Side-chain replacements in a nanobody against a tail assembly chaperone

The target is a tail assembly chaperone, or possibly one domain of it: MSTITLDSIRAAAEAKYGSLDIELGTETVRLLNPLRLAKANRDALMAVQDRLNDKDDDADQAEMLTEALRLVAESKVKGDKLIKALDGDLALLAEVFESYVKGTQAGEASGSDA

The starting nanobody, numbered sequentially along its chain: EVQLVESGGGVVQPGGSLRLSCAASGFNFRVATMYWYRQAAGIERELIASILISESTKYVDSVKGRFTISRDNSENTMYLQMNSLRAEDTGLYYCAAFPLFNLFGPPEENEYWGQGTLVTVSS

Modelled complex:
């Protein structure tokens, strides 16, 4: 019989629900898998996603992807540095989130099944 | 429902030109990276060009300088202008999109494909 600790549960979640690391100069900014977010951030991310799907204005879309980035960054300080470096560029933000979806894919690290 | 519909394929002689179109619907075109792929007989499908929402473009070396990808966000349409066509450009050309619908799901639930349009370059 084995005992399950909170630390062992956290380690298993990290192995299964990987995060995306973005290098910014000498620092690494970690973007957490959505399934690893606190409930409030996950709910807010869902709301941002819904608004992004409704918006046509590029400035609004860049603002929403910036807020999404703020919600998924593990470190607020490092996340803010990345946000500043992206400087509201919608194309760069979209590329970050394309990489994020591809890089944080849940379930694929444990073997896909039908 | 997401739909990507390619058109503009046909038969052309070497050195000729064709313009492909991809009409998109069912997603917010303005936040999607759009792609052109091609598939020759007996070969795996290859990415040949991509265009960001900023209209920044990328090409594989074999088409650079000959092909031009563009987008018209007001018409939800992407284009591929193909000049100086060669026999090796023969193949089925696919439009693809990555519209970021689902930040929680697998990447393939965010990838959408057209049915393809055939380009034949022959004498």
């Amino acid at each position: 019989m084995s005992t399950i600790t909170l630390d062992s549960i956290r380690a298993a979640a990290e192995a299964k629900y990987g995060s995306l690391d973005i290098e910014l100069g000498t620092e690494t900014v970690r973007l957490l898998n959505p399934l690893r977010l606190a409930k409030a951030n996950r709910d807010a991310l869902m709301a941002v996603q819904d608004r992004l799907n409704d918006k046509d204005d590029d400035a609004d879309q860049a603002e929403m992807l910036t807020e999404a980035l703020r919600l998924v960054a593990e470190s607020k300080v490092k996340g803010d540095k990345l946000i500043k470096a992206l400087d509201g560029d919608l194309a760069l933000l979209a590329e970050v989130f394309e990489s994020y979806v591809k890089g944080t894919q849940a379930g694929e690290a444990s073997g896909s099944d039908a | 429902e997401v739909q990507l519909v390619e058109s503009g394929g046909g038969v052309v002689q070497p050195g000729g030109s064709l313009r492909l179109s991809c009409a998109a619907s069912g997603f917010n075109f303005r936040v999607a990276t759009m792609y052109w792929y091609r598939q020759a007989a007996g070969i795996e499908r290859e990415l040949i060009a991509s265009i960001l929402i900023s209209e920044s473009t990328k090409y594989v070396d074999s088409v650079k300088g000959r092909f031009t990808i563009s987008r018209d966000n007001s018409e939800n349409t992407m284009y591929l202008q193909m000049n100086s066509l060669r026999a090796e450009d023969t193949g089925l050309y696919y439009c693809a999109a990555f519209p970021l619908f689902n930040l929680f799901g697998p990447p393939e639930e965010n990838e959408y494909w057209g049915q393809g349009t055939l380009v034949t370059v022959s004498s």

All structures and binding effects described here are predicted by a model, not measured at the bench.

The first step, R30I+F98M+N102H, ranks worse than the starting design, which remains the current lead. R30 in CDR1 hydrogen-bonds to the backbone of target D56 and forms a salt bridge with D58, and an isoleucine side chain can do neither. In CDR3, F98 rests on target E98, V101 and K102, while N102 only grazes the target. The variant has no reliable pose, so the lost charge is just one plausible cause.

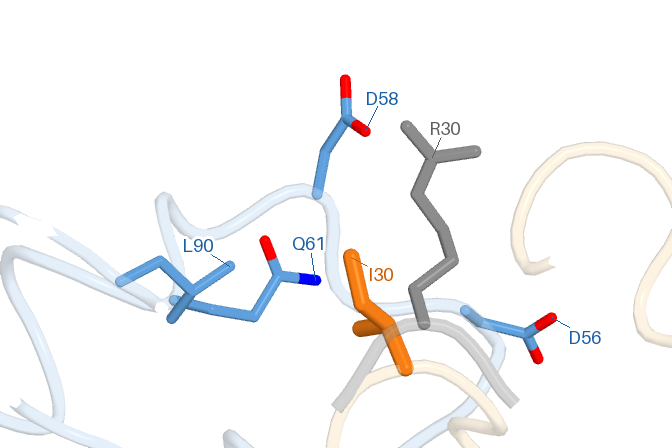
R30I near target D56, D58 and Q61, with the old side chain gray, the new one orange and target residues blue. Dashes in these pictures mark polar contacts in a single prediction; the text goes by what most predictions agree on, which may be fewer bonds.

E55G+P107L+E108S is inferior by the score and is dropped. Neither nanobody glutamate, E55 in CDR2 or E108 in CDR3, holds a steady contact, whereas P107 lies against target K102 and Q105. The model cannot place the variant with confidence. Proline restricts the backbone, so its removal may loosen CDR3 as well as disturb a contact.

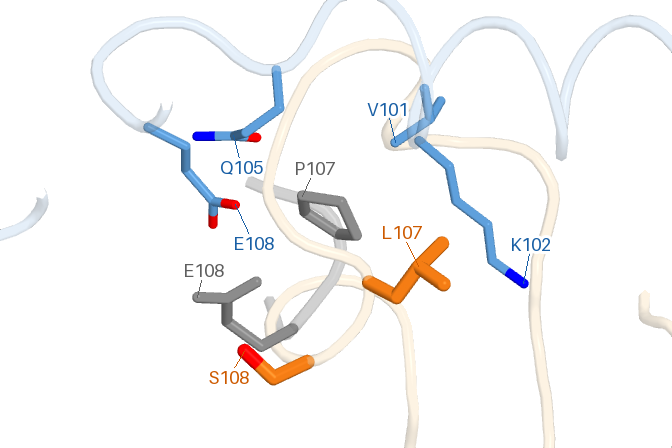
P107L+E108S laid onto the earlier pose, beside target V101, K102, Q105 and E108.

S54E+P106G+E109D ranks about the same, and the current lead stays. In CDR2, position 54 loses a faint touch on target A91. In CDR3, G106 skims the surface much as the proline does, and position 109 remains unengaged. Elsewhere, nanobody L100 and N110 gain packing on target L65 and V101, while nanobody T33 loses its hydrogen bond to target E98. These changes may simply cancel.

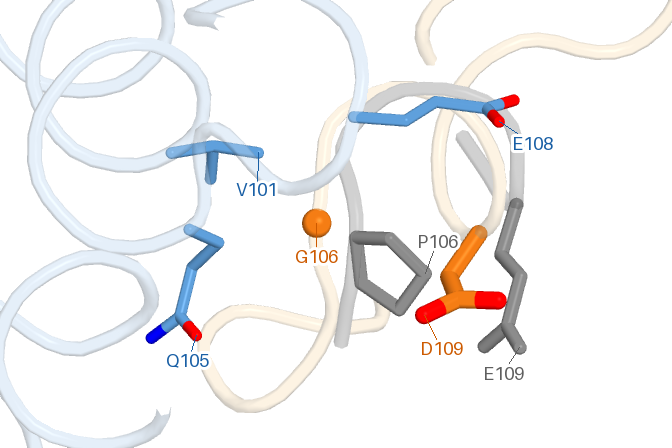
P106G+E109D with target V101, Q105 and E108.

With F104I+G105Y+P106Y, the design ranks worse and is set aside. F104 in CDR3 covers a hydrophobic patch formed by target P34, L45 and M46, while the next two loop residues merely brush target Q105 and its surroundings. No dependable pose emerges. Isoleucine probably covers less of the patch, and adjacent tyrosines may not suit a turn built from glycine and proline.

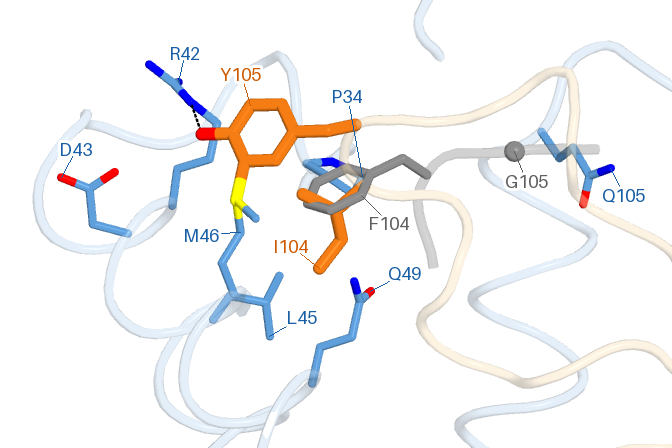
F104I+G105Y among target P34, L45, M46 and Q105.

V31N+L100V+L103F ranks better and becomes the current lead. In CDR1, V31 only leans on target Q61, whereas the amide of N31 hydrogen-bonds to both Q61 and the backbone of target L52. In CDR3, V100 keeps the contact with target F97. F103 retains leucine's contacts, spreads onto target Q49, F97 and V101, and adds a backbone hydrogen bond to Q105. Nanobody R30 also trades its salt bridge for hydrogen bonds to target D57 and Q61. Either loop could account for the gain.

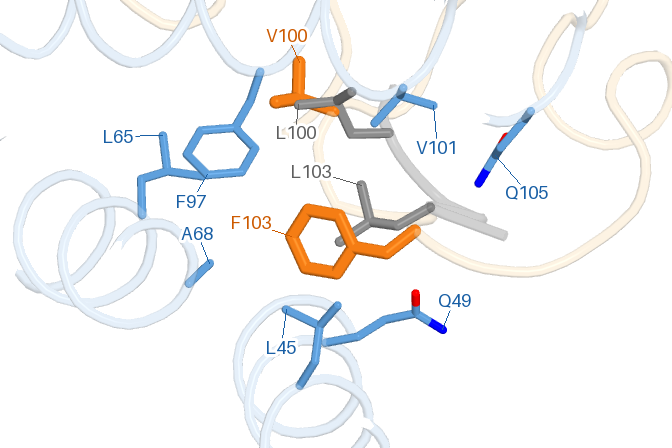
L103F+L100V with target L45, Q49, F97 and V101.

N31V+P107L+E111D ranks far worse and is not kept. Valine lacks the amide that links CDR1 to target L52 and Q61, and leucine replaces the proline lying on target Q105 and A106. Nanobody E111 has no stable partner, so suspicion falls on the other two replacements, although the variant's placement is too uncertain to confirm this.

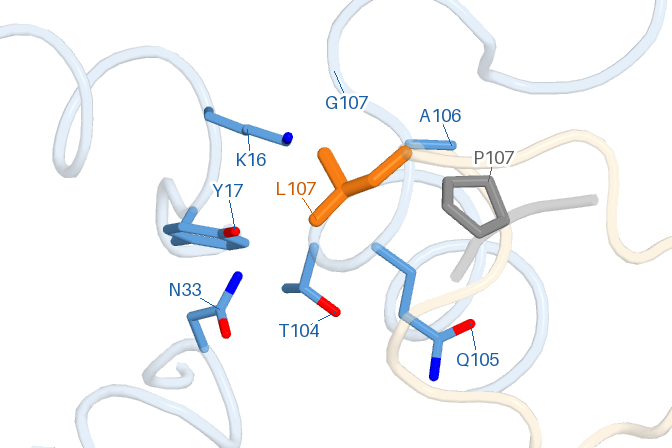
P107L overlaid on the earlier pose, near target Q105, A106 and G107.

I53L+F103L+E108S is superior by the score, and all three replacements carry forward. In CDR2, L53 keeps isoleucine's contacts with target L90 and A94 and also reaches Q61 and L65, perhaps because leucine branches farther from the backbone. L103 packs against the same residues as the phenylalanine, though without the bond to target Q105, and S108 has no steady contact. The pose shifts as well, bringing nanobody N28 against target N53 and D54, so the gain cannot be assigned to one side chain.

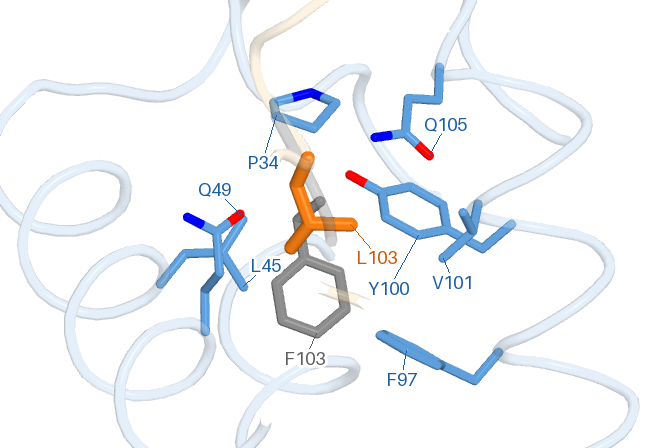
F103L surrounded by target L45, Q49, F97 and V101.

N28Y+P107N proves far inferior by the score, leaving the current lead in place. N28 in CDR1 nestles against target N53, D54 and K55 and hydrogen-bonds to the backbone of target L52, D54 and D57. A compact amide suits such exposed backbone, and tyrosine is unlikely to reproduce its geometry. P107N also removes the ring resting on target Q105 through G107. The variant has no trustworthy pose to separate these effects.

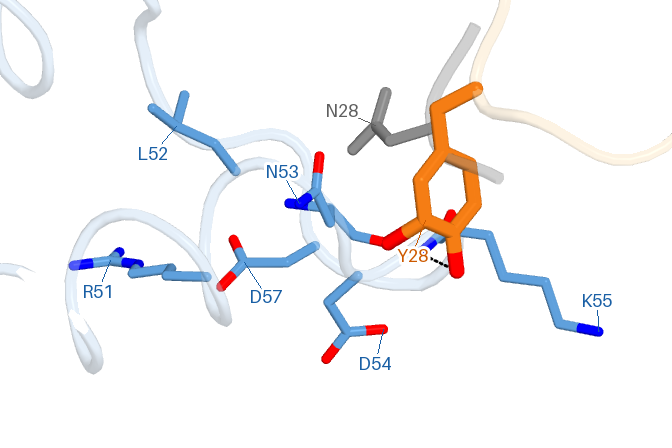
N28Y beside target L52, N53, D54, K55 and D57.

F101H+N102D+L103Y, all in CDR3, ranks far worse and is discarded. In the current lead, this stretch bonds through its backbone to target Q49, N53 and Q105, while L103 sits among target L45, Q49, F97 and V101. The replacements bring an imidazole, a negative charge and a hydroxyl toward a largely apolar surface. Since phenylalanine is accommodated at 103, tyrosine's hydroxyl is more suspect than its ring, but the model settles on no pose that could show this.

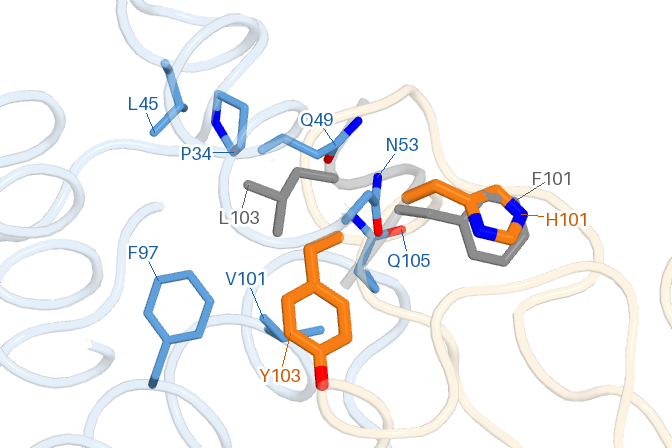
L103Y+F101H with target L45, Q49, N53 and F97.

N31V+V100L+E109D ranks far worse, so the current lead holds. N31 hydrogen-bonds to target L52 and Q61, while V100 touches target F97 and bonds through its backbone to N53. The variant cannot be reliably positioned. Nanobody E109 has no steady contact, and E109D appears in an earlier neutral step, which points toward the reversions at 31 and 100.

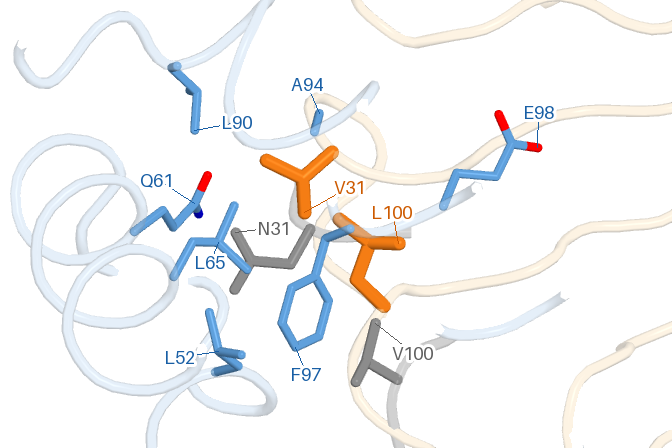
V100L+N31V with target L52, Q61, L65 and F97.

By the score, R30H+F104L is far inferior, and it is dropped. R30 now hydrogen-bonds along the backbone of target D57, D58 and A59, a span that histidine is probably too short to cover. F104 lies across target P34, L35, R42, L45 and M46, where leucine would offer less surface. Both CDR1 and CDR3 may thus lose an anchor, though the new contacts cannot be read with confidence.

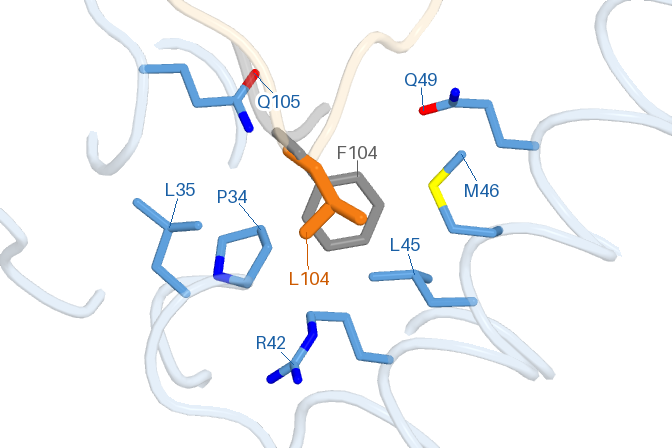
F104L against target P34, L35, R42, L45 and M46.

T33Y+F101N+P107N ranks far worse and goes no further. T33 in CDR1 sits against target E98 and hydrogen-bonds to it, and tyrosine would hold its hydroxyl much farther out. In CDR3, asparagines replace both the aromatic ring lying on target N53 and the proline beside target Q105. With no convincing pose, any of the three could be responsible.

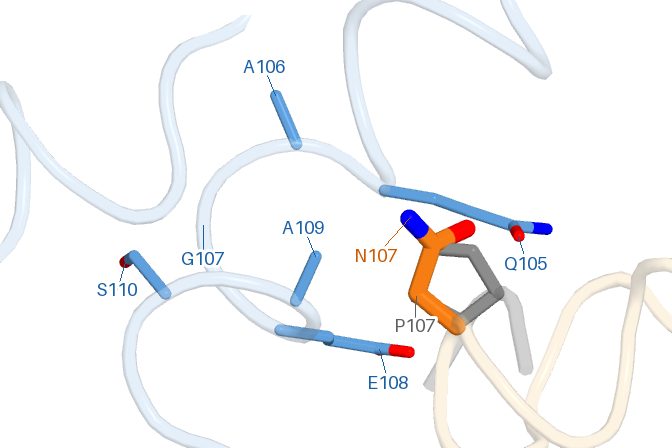
P107N alongside target Q105, A106, G107 and E108.

The step L53V+L103H+F104L is far inferior by the score and is not adopted. It alters three hydrophobic contacts together. Valine shortens the CDR2 side chain that spans target L65 and L90, histidine brings polarity toward target L45 and F97, and leucine removes the ring over target P34 and M46. Poorer apolar packing is a reasonable inference, but the variant's position is unresolved.

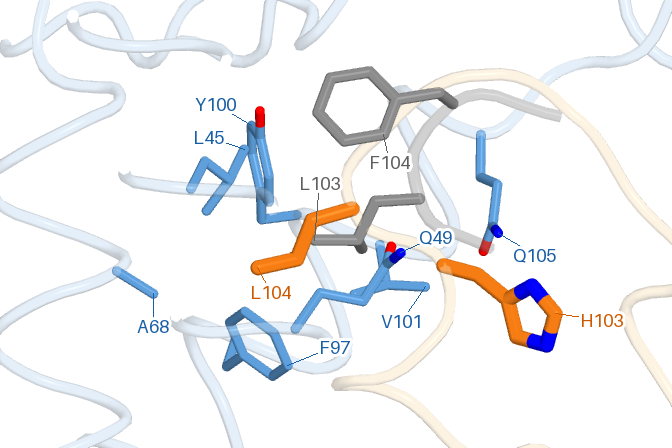
F104L+L103H superimposed on the earlier pose, with target L45, Q49, F97 and V101.

N31V+V100L ranks far worse, and the current lead is retained. Here the new contacts can be read. V31 still touches target Q61, but loses asparagine's hydrogen bonds and its packing on target L52. L100 keeps target F97 but loses the backbone bond to N53. Nanobody N28 and R30 also give up contacts with target N53, D57 and D58, suggesting that CDR1 loosens more widely. This pair is therefore damaging without E109D, although the share of each replacement is unknown.

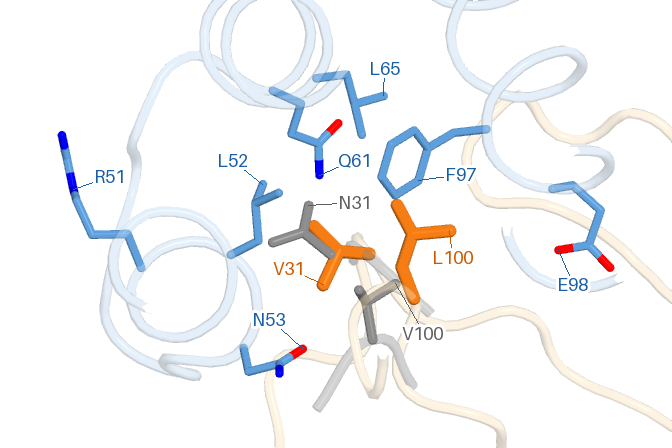
V100L+N31V near target L52, N53, Q61 and F97.

N31F+K58N ranks better and takes over as the current lead. F31 gives up the amide's hydrogen bonds and lays its ring against target L52, Q61 and M64. What position 31 needs may therefore be reach, since asparagine and phenylalanine both engage target L52 and valine does not. In CDR2, N58 loses lysine's salt bridge to target E95, which is evidently dispensable in this combination. Nanobody F101 gains packing on target V48 and Q49, and nanobody N28 moves its packing from target N53, D54 and K55 onto L52. The new ring is the tempting explanation, but neither replacement is tested alone.

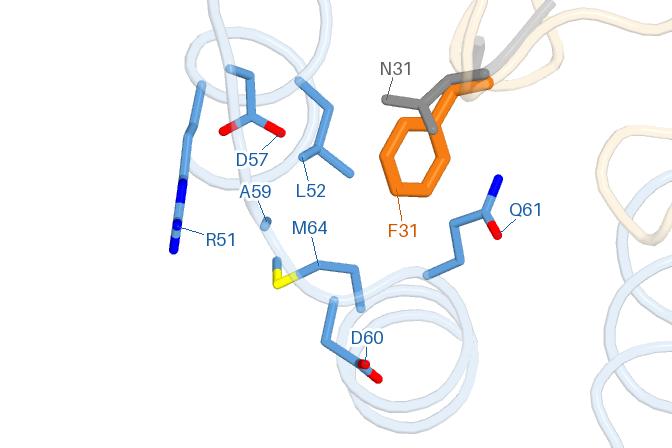
N31F among target L52, Q61 and M64.

S54I+P107H+S108T is far inferior by the score and is left behind. S54 in CDR2 now fits against target L90 and A91, where isoleucine may be too bulky, although glutamate is tolerated in an earlier step, before the pose shifts. Histidine replaces the proline that meets target Q105 and E108, while nanobody S108 has no lasting contact to lose. The prediction offers no firm placement, so the cause stays open.

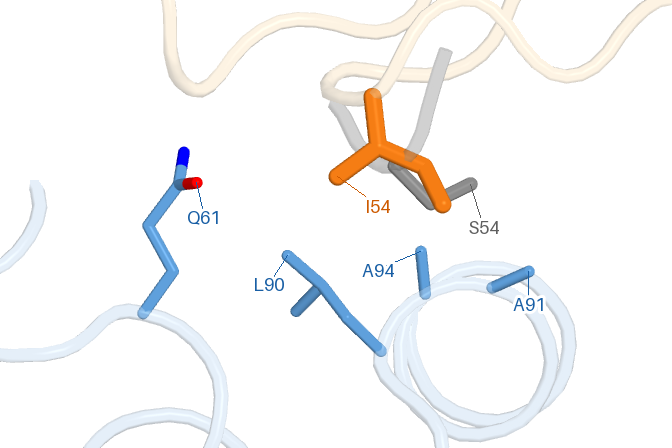
S54I next to target L90, A91 and A94.

F31R+S54T+S108D ranks far worse, and the current lead stands. Arginine puts a charge where F31 meets the apolar target residues L52 and M64, and the nearby acidic target loop apparently does not compensate. Threonine adds a branch beside target L90 and A91, and aspartate adds charge at a CDR3 position without a steady partner. The arginine is the likeliest cause, though there is no reliable pose to check.

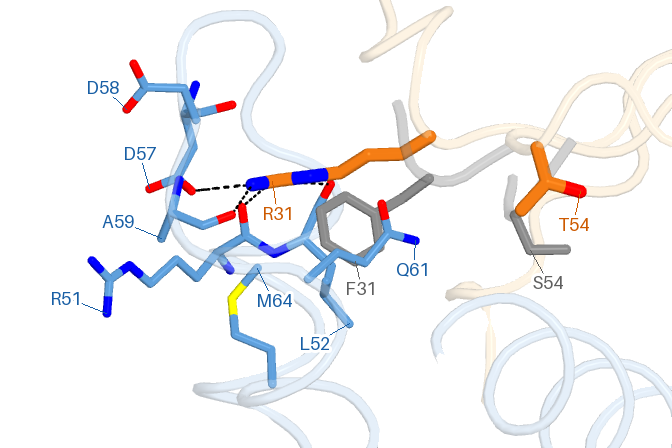
F31R+S54T with target L52, D57, D58, Q61 and M64.

The best design overall carries V31F+I53L+K58N+L100V+E108S relative to the start. It ranks far better than the starting nanobody, and its predicted interface is moderately confident.

Its sequence is: EVQLVESGGGVVQPGGSLRLSCAASGFNFRFATMYWYRQAAGIERELIASILLSESTNYVDSVKGRFTISRDNSENTMYLQMNSLRAEDTGLYYCAAFPVFNLFGPPSENEYWGQGTLVTVSS

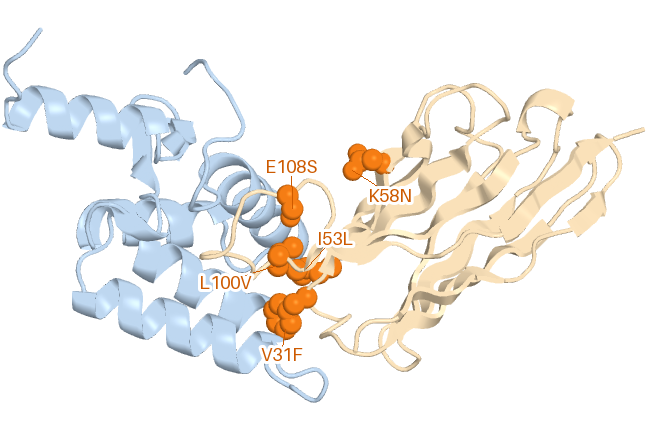
The whole final complex, with the target pale blue, the nanobody pale orange and side chains that differ from the start as orange spheres.

The predictions favor a hydrophobic CDR3 spread over the target's helices. Nanobody V100 meets target F97, and nanobody F101 lies among target V48, L52, L65, A68 and F97. Position 103 accepts leucine or phenylalanine against target L45 and V101, while phenylalanine at 104 covers target P34, R42, L45 and M46. Nanobody F98 rests on target V101 and K102. In CDR2, the favored arrangement is a leucine at 53 reaching target L65 and L90, flanked by the nanobody's own L52 and a small serine at 54.

In CDR1, the predictions favor well-placed polar groups: a compact amide at 28 and a long arginine at 30 for the backbone in and around the target's acidic loop, and the hydroxyls of T33 and Y35 for target E98. Position 31 does best with an uncharged side chain that reaches target L52, with phenylalanine in the top design.

They disfavor restoring valine at 31 together with leucine at 100. Less directly, because the replacements come in groups, they argue against a charge at 31, polar residues at 101 or 103, smaller side chains at 104, and replacing nanobody N28, R30 or P107. Nanobody positions 55, 108, 109 and 111 make no steady contacts and appear to contribute little directly to the predicted binding.